# Reading the interface between a minibinder and a methyltransferase

The target is ribosomal RNA small subunit methyltransferase E from Campylobacterales, or possibly one domain of it: MQFVYSSEASLETIKVEGDIYKYLFKARREKIGSTVFFRNLKNNFIYSYEIFDISKKDANLRLIKKEEKIVEANNKLHIIWAIVDPKTIEKQLPYLNEIGVDKITFFYADYSQKNFKLNIEKFEKILINSSQQCGRSSIIKLEIIASLDEVLTSYKDSFVFNFSNNHINDKKDIKSIIVGCEGGFSPKELEKFTEEKTVGINSNLILRSETAVTTIAAKLIV

The starting design is a 64-residue minibinder: DDIELHFEYKSQARKYIEEVTGEEFSPTSSDWITSEMDGIYIFKDENGQDYILTVDNPDDDEEN

The target site is mostly helical. One patch includes Asp19, Ile20, Lys22, Tyr23, Lys26, Ala27 and Arg28, with Met1 and Gln2 in a nearby loop. Lys91, Pro94 and Glu98 form another, and a third runs from Lys122 to Gln133.

Every structure and binding outcome here is computed, and none is measured. Each variant carries substitutions in the binder and is compared with the template, the best design so far.

## The binder's second strand and the loop before it

How does Thr28Tyr+Ile33Phe affect recognition of the target? Predicted recognition improves, and this variant becomes the template. The starting design cannot be placed reliably on the target. Now binder Tyr28, in a loop, rests against target Pro94, while binder Phe33, on the second strand, meets target Asp19, Ile20 and Tyr23. Broad aromatic rings plausibly give the binder a hold on two separate patches, though neither substitution can take the credit alone.

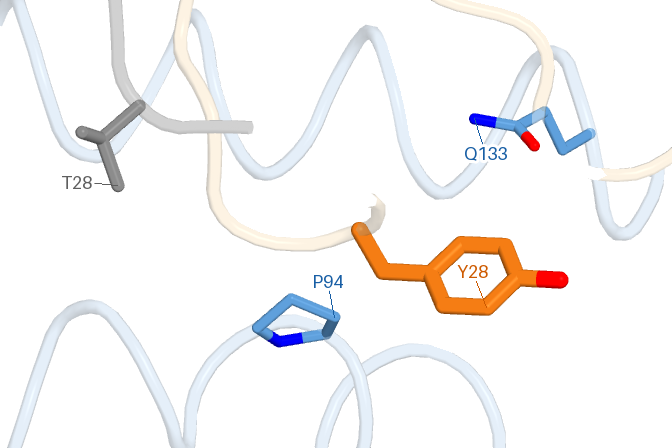
Thr28Tyr near target Pro94 and Gln133, with the old binder laid onto the new pose, the old side chain gray, the new one orange and target residues blue. The close-ups each come from a single predicted structure, whose polar contacts are dashed; the description keeps to bonds found in a majority of the models.

Would Ser35Leu+Ile52Glu outcompete the template for the target? No, it is predicted to lose. In the template, Ser35 on the second strand grazes target Gln2, Tyr23 and Gln133, and binder Ile52 on the fourth strand lies against target Lys22 and Lys26. The variant has no dependable placement. Glutamate might seem a natural partner for lysines, but their long hydrocarbon stems also suit isoleucine. Losing that packing, crowding position 35, or both could be responsible.

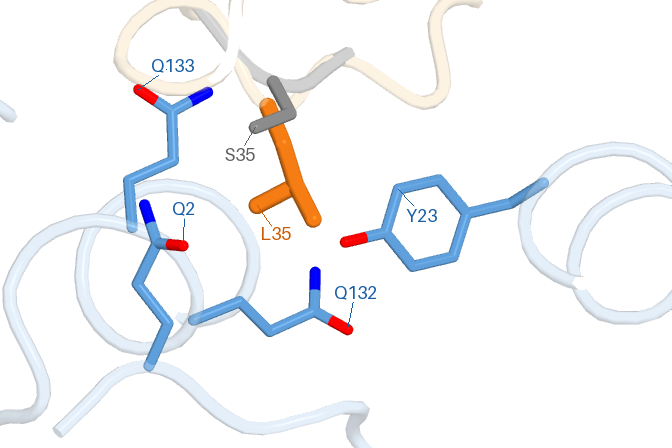
Ser35Leu with target Gln2, Tyr23, Gln132 and Gln133.

Does Trp32Ala gain or lose affinity compared with the template? Neither; predicted affinity is conserved, and the template keeps Trp32. Either residue at this loop position only brushes target Asn129, which suggests that the large ring contributes little to the interface.

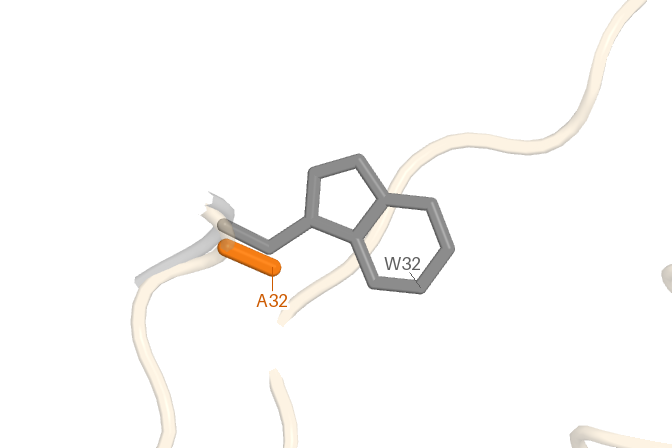
Trp32Ala, with no target residue close enough to be drawn.

True or false: would Glu4Lys+Tyr28Phe outperform the template? False, the two are predicted to tie, so neither substitution is kept. On the binder's first strand, Lys4 makes only glancing contact with target Lys26, where Glu4 forms a salt bridge. Binder Phe28 still meets target Pro94 and also reaches Ser130 and Gln133. The backbones of binder Pro27 and Ser29 gain hydrogen bonds to target Gln133 and Asn129 respectively, and binder Ser30 settles against target Lys125. These gains may offset the lost salt bridge, or both substitutions may matter little.

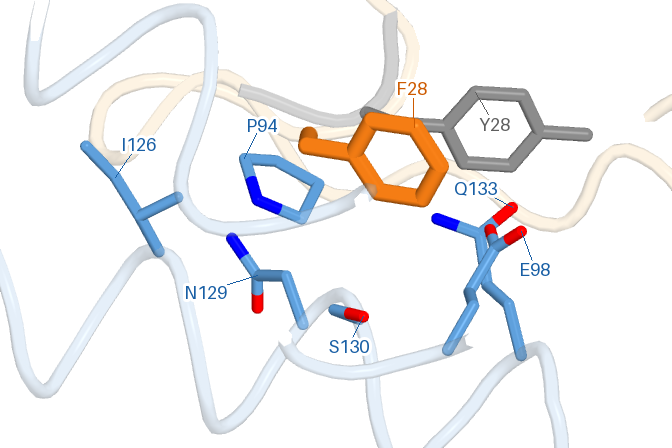
Tyr28Phe with target Pro94, Glu98, Ile126, Asn129, Ser130 and Gln133.

## The loops at either end of the second strand

A quick check on Ser30Asp+Glu36Ile: gain, loss or wash? A large predicted loss. In the template's loops, Ser30 lightly touches target Ile126 and Asn129, while the backbone of binder Glu36 hydrogen-bonds to target Gln133. The variant yields no convincing complex to inspect. A charge at position 30 or a branched hydrophobic side chain at 36 could disturb these loops, but the pair does not separate the two effects.

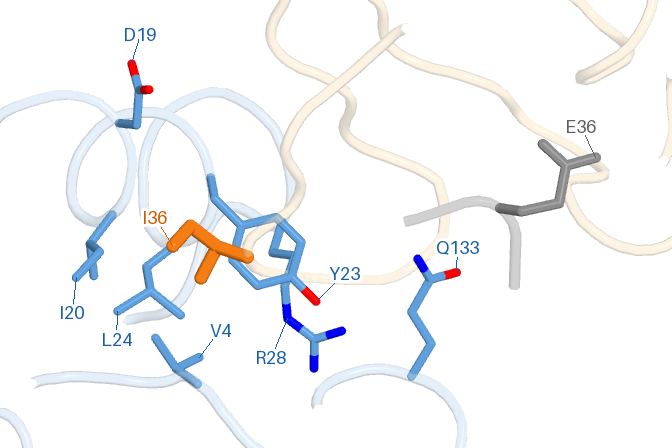
Glu36Ile, with the variant laid onto the earlier design's pose, among target residues including Tyr23, Arg28 and Gln133.

Would Asp31Glu+Asp38Pro bind better or worse than the template? Worse, according to the prediction. Binder Asp31 lies against target Lys122 and Lys125, and binder Asp38, in the other loop, makes a hydrogen bond to target Tyr23 and a salt bridge with target Arg28. With both replaced, the binder's position becomes uncertain. Glutamate preserves the charge at 31, whereas proline removes it at 38 and restricts the backbone. That makes proline the likelier cause on chemical grounds alone.

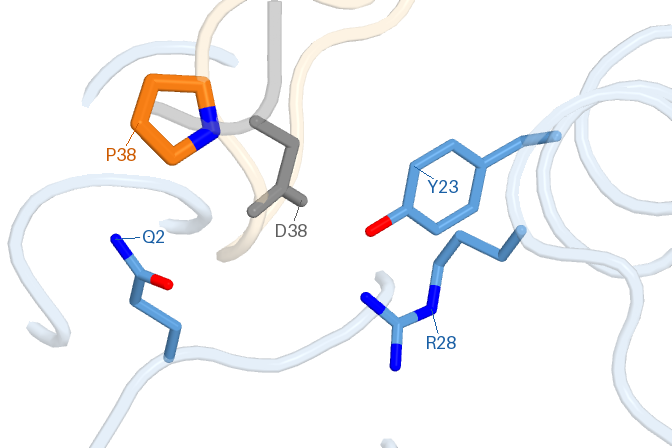
Asp38Pro with target Gln2, Tyr23 and Arg28.

What does Ser30Ala do to recognition of the target? Recognition improves in the model, and Ala30 joins the template. In place of serine's faint contacts with target Ile126 and Asn129, alanine nestles against target Lys125. Binder Tyr28 gains a hydrogen bond to target Glu98, and the backbones of binder Pro27 and Tyr28 bond to target Gln133 and Asn129 respectively. Binder Thr34 loses its backbone bond to target Gln133. A small nonpolar side chain probably suits the lysine's stem and lets the whole loop sit better.

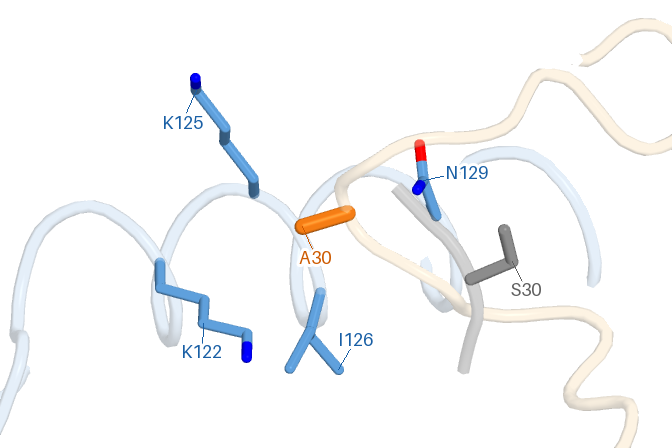
Ser30Ala, with the old binder laid onto the new pose, near target Lys122, Lys125, Ile126 and Asn129.

## Around target Lys22, Tyr23 and Arg28

Would Ile42Arg outcompete the template? No, it is predicted to lose by a wide margin. Binder Ile42, on the third strand, sits against target Lys22 and Tyr23, and with arginine there no reliable arrangement emerges. A long, positively charged side chain probably spoils this compact packing while also repelling the lysine.

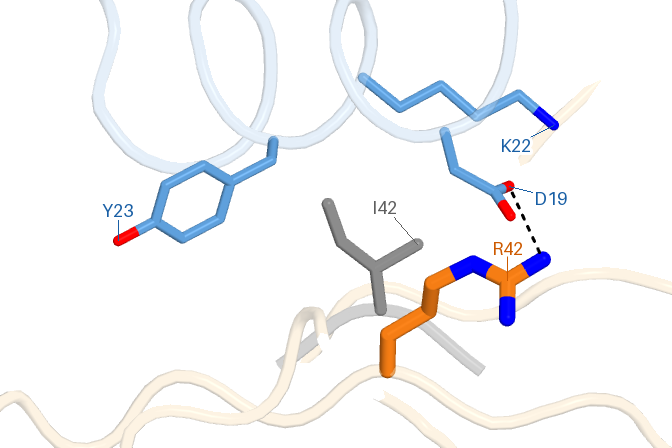
Ile42Arg with target Asp19, Lys22 and Tyr23.

Does Phe33Leu gain or lose affinity for the target? It loses a great deal of predicted affinity. Binder Leu33 still touches target Asp19 and Tyr23, as Phe33 does, although binder Tyr28 loses its backbone hydrogen bond to target Asn129. The contacts alone hardly explain so large a drop. A flat aromatic ring may fit beside the target's tyrosine in a way that leucine cannot, even though both are hydrophobic.

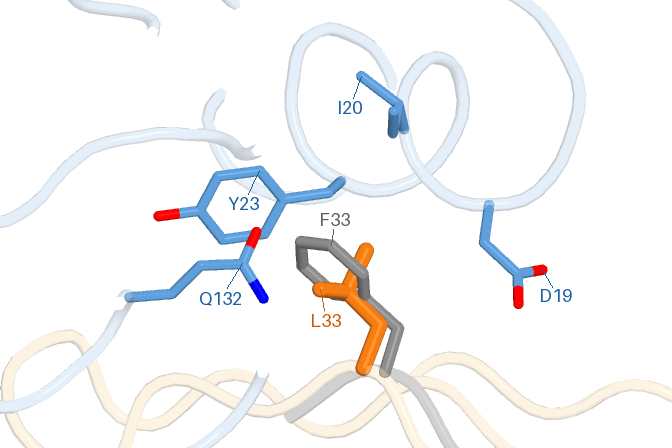
Phe33Leu with target Asp19, Ile20, Tyr23 and Gln132.

Met37Ile would outperform the template: true or false? False, the prediction is a tie, and Met37 stays. Both side chains lean on target Gln2 from the loop after the binder's second strand, so this contact appears to tolerate either hydrophobic shape.

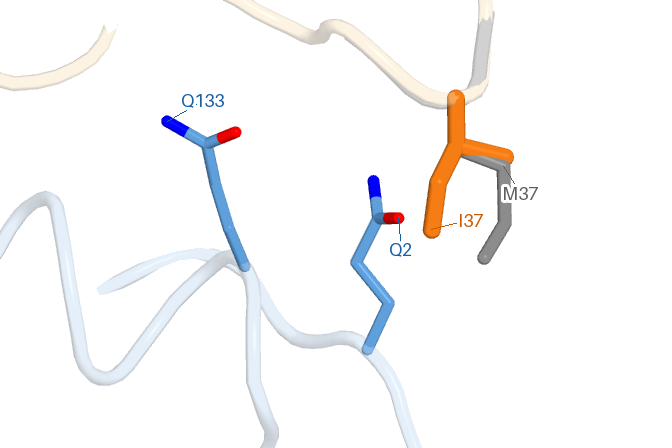
Met37Ile with target Gln2 and Gln133.

Is Ser35Asp a gain, a loss or a wash? A large predicted gain, and Asp35 is carried forward. Binder Ser35 simply rests against target Tyr23. Aspartate keeps that contact, hydrogen-bonds to the tyrosine and forms a salt bridge with target Arg28. It also lies against target Met1 and hydrogen-bonds to its backbone. A short, negatively charged side chain seems well matched to this cluster of hydrogen-bond donors and positive charge.

The neighbours shift too. Binder Phe33 reaches target Met1, and the backbones of binder Thr34 and Glu36 bond to target Gln133. In exchange, binder Tyr28 leaves target Gln133, and binder Asp38 gives up its hydrogen bond to target Tyr23.

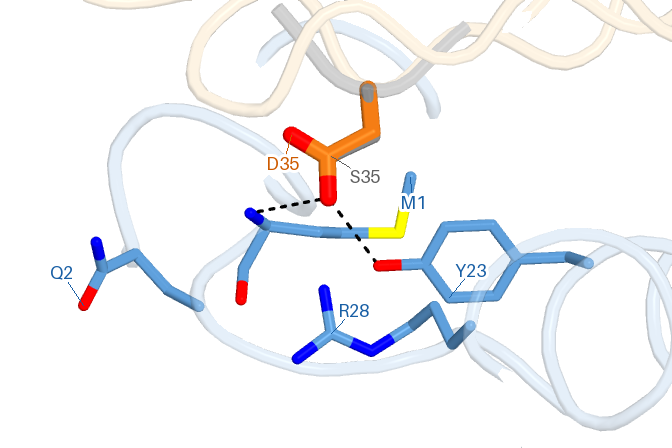
Ser35Asp with target Met1, Gln2, Tyr23 and Arg28.

Would Asp38Ala bind better or worse than this template? It is expected to bind worse. Alanine removes the loop's salt bridge with target Arg28 and makes no lasting contact of its own. Binder Asp35 trades its hydrogen bond to target Met1 for one to Gln2, and binder Phe33 also leaves that methionine. Binder Tyr28 regains target Gln133 but loses its backbone bond to target Asn129. The target's arginine appears to benefit from both aspartates.

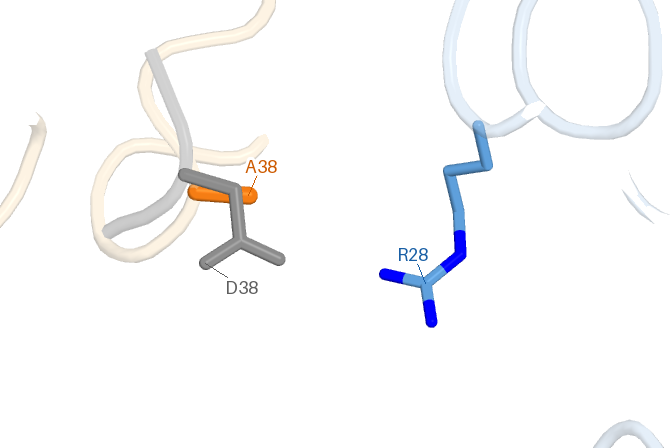
Asp38Ala with target Arg28.

How does recognition respond to Asp50Val? Predicted recognition looks essentially the same, so Asp50 stays. On the binder's fourth strand, a salt bridge with target Lys22 gives way to packing against that same lysine, and binder Ile42 loses contact with target Asp19. Lysine offers both a charged tip and a nonpolar stem, so one interaction plausibly compensates for the other.

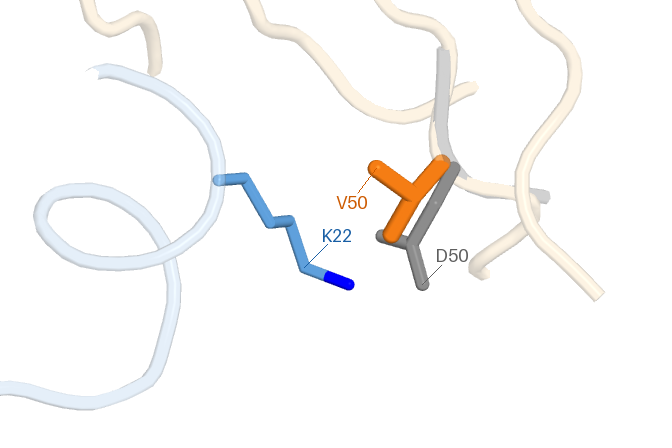
Asp50Val with target Lys22.

## The binder's loops and third strand

Would Tyr28Ser+Ser29Ile outcompete the template? No, it is predicted to fall far behind. Binder Tyr28 lies against target Pro94 and Ser130 and hydrogen-bonds to target Glu98. Serine instead touches target Glu90, Pro94 and Ile126 and bonds to the target backbone at Glu90 and Lys91. Binder Ile29 finds no steady partner. The loop loses its backbone bonds from positions 28 and 29 to target Asn129, and from binder Pro27 to target Gln133.

Elsewhere, binder Ala30 moves from target Lys125 to Ile126, binder Phe33 leaves target Met1, and binder Asp35 gains a bond to target Gln2. The loop seems to shift into a poorer fit, though either substitution could drive this.

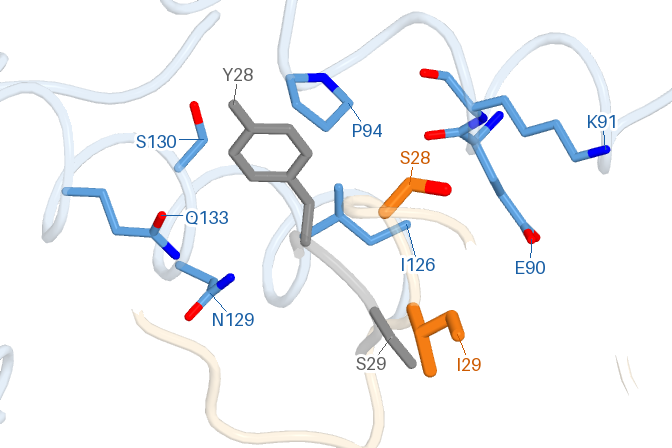
Tyr28Ser+Ser29Ile among target residues including Glu90, Lys91, Pro94, Asn129 and Gln133.

Does Glu36Leu gain or lose affinity relative to the template? Computed affinity falls sharply. Leucine keeps the loop's backbone hydrogen bond to target Gln133 and adds packing there. New hydrogen bonds join the backbone of binder Trp32 to target Asn129, and binder Asp35 to target Gln2. However, binder Pro27 and Tyr28 lose their backbone bonds to target Gln133 and Asn129, and binder Phe33 leaves target Met1. The added local contact may come at the cost of unseating the other loop.

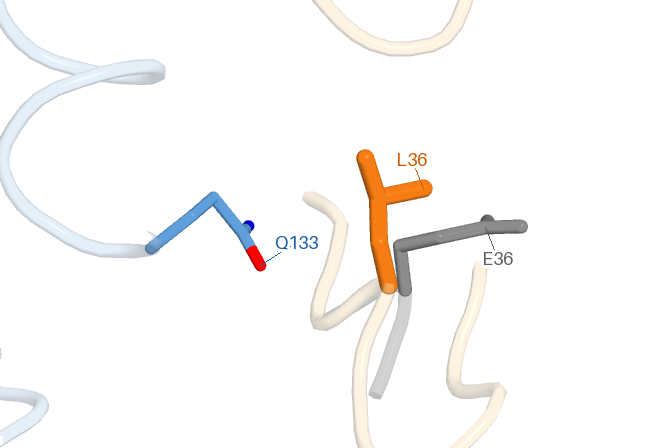
Glu36Leu with target Gln133.

Ile40Phe would outperform the template: true or false? False, it is predicted to underperform badly. Binder Ile40, on the third strand, fits against target Tyr23 and Ala27, and phenylalanine reaches target Arg28 as well. Binder Ile52 gains contact with target Ala27, and binder Asp35 bonds to target Gln2. Yet binder Phe33 and Asp35 both lose target Met1, and binder Lys44 comes close to the like charge of target Lys22. The larger ring plausibly pushes the strands out of position.

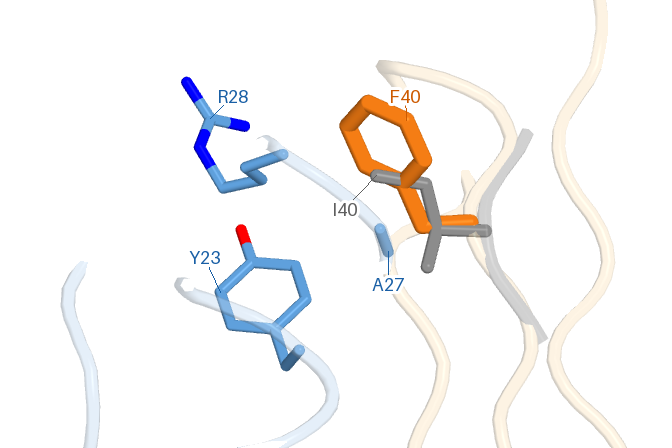
Ile40Phe with target Tyr23, Ala27 and Arg28.

A quick check on Ala30Trp+Trp32Leu: gain, loss or wash? A large loss in the prediction. Binder Ala30 tucks against target Lys122 and Lys125, while binder Trp32 only skims target Asn129. The variant cannot be placed with confidence. Since position 32 tolerates alanine in an earlier template, excess bulk at 30 is the likelier cause, though neither substitution is tested alone.

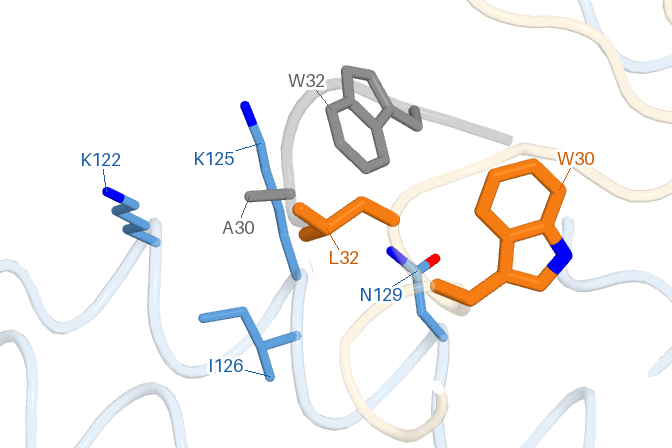
Ala30Trp+Trp32Leu, with the variant laid onto the earlier design's pose, near target Lys122, Lys125, Ile126 and Asn129.

## The whole interface

The best design overall carries Thr28Tyr+Ser30Ala+Ile33Phe+Ser35Asp. Its interface is modelled with confidence, and it is predicted to bind far better than the starting design.

Its sequence is: DDIELHFEYKSQARKYIEEVTGEEFSPYSADWFTDEMDGIYIFKDENGQDYILTVDNPDDDEEN

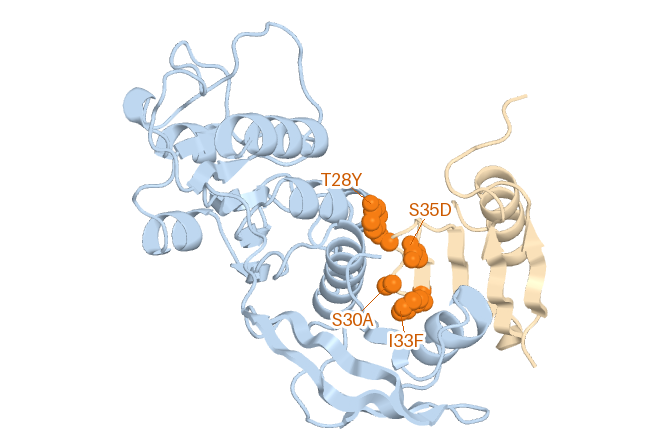
The whole final complex, with the target pale blue, the binder pale orange and side chains that differ from the start shown as orange spheres.

Around target Tyr23, the predictions favor hydrophobic side chains of particular shapes: an aromatic ring at binder position 33 and compact isoleucines at 40 and 42. Beside them, they favor aspartates at binder positions 35 and 38, both paired with target Arg28. In the loop before the second strand, they favor a small alanine at 30 and, on the evidence of paired substitutions, an aromatic residue at 28 against target Pro94. Backbone hydrogen bonds to target Asn129 and Gln133 appear worth preserving, as does binder Glu36.

Binder positions 32, 37 and 50 each tolerate a single substitution without predicted benefit. The predictions argue against leucine at 33 or 36, loss of the acid at 38, a bulky ring at 40 and arginine at 42. Less certainly, they also discourage bulk or negative charge at 30. Overall, they favor side chains that fit their own patch while leaving the rest of the interface seated.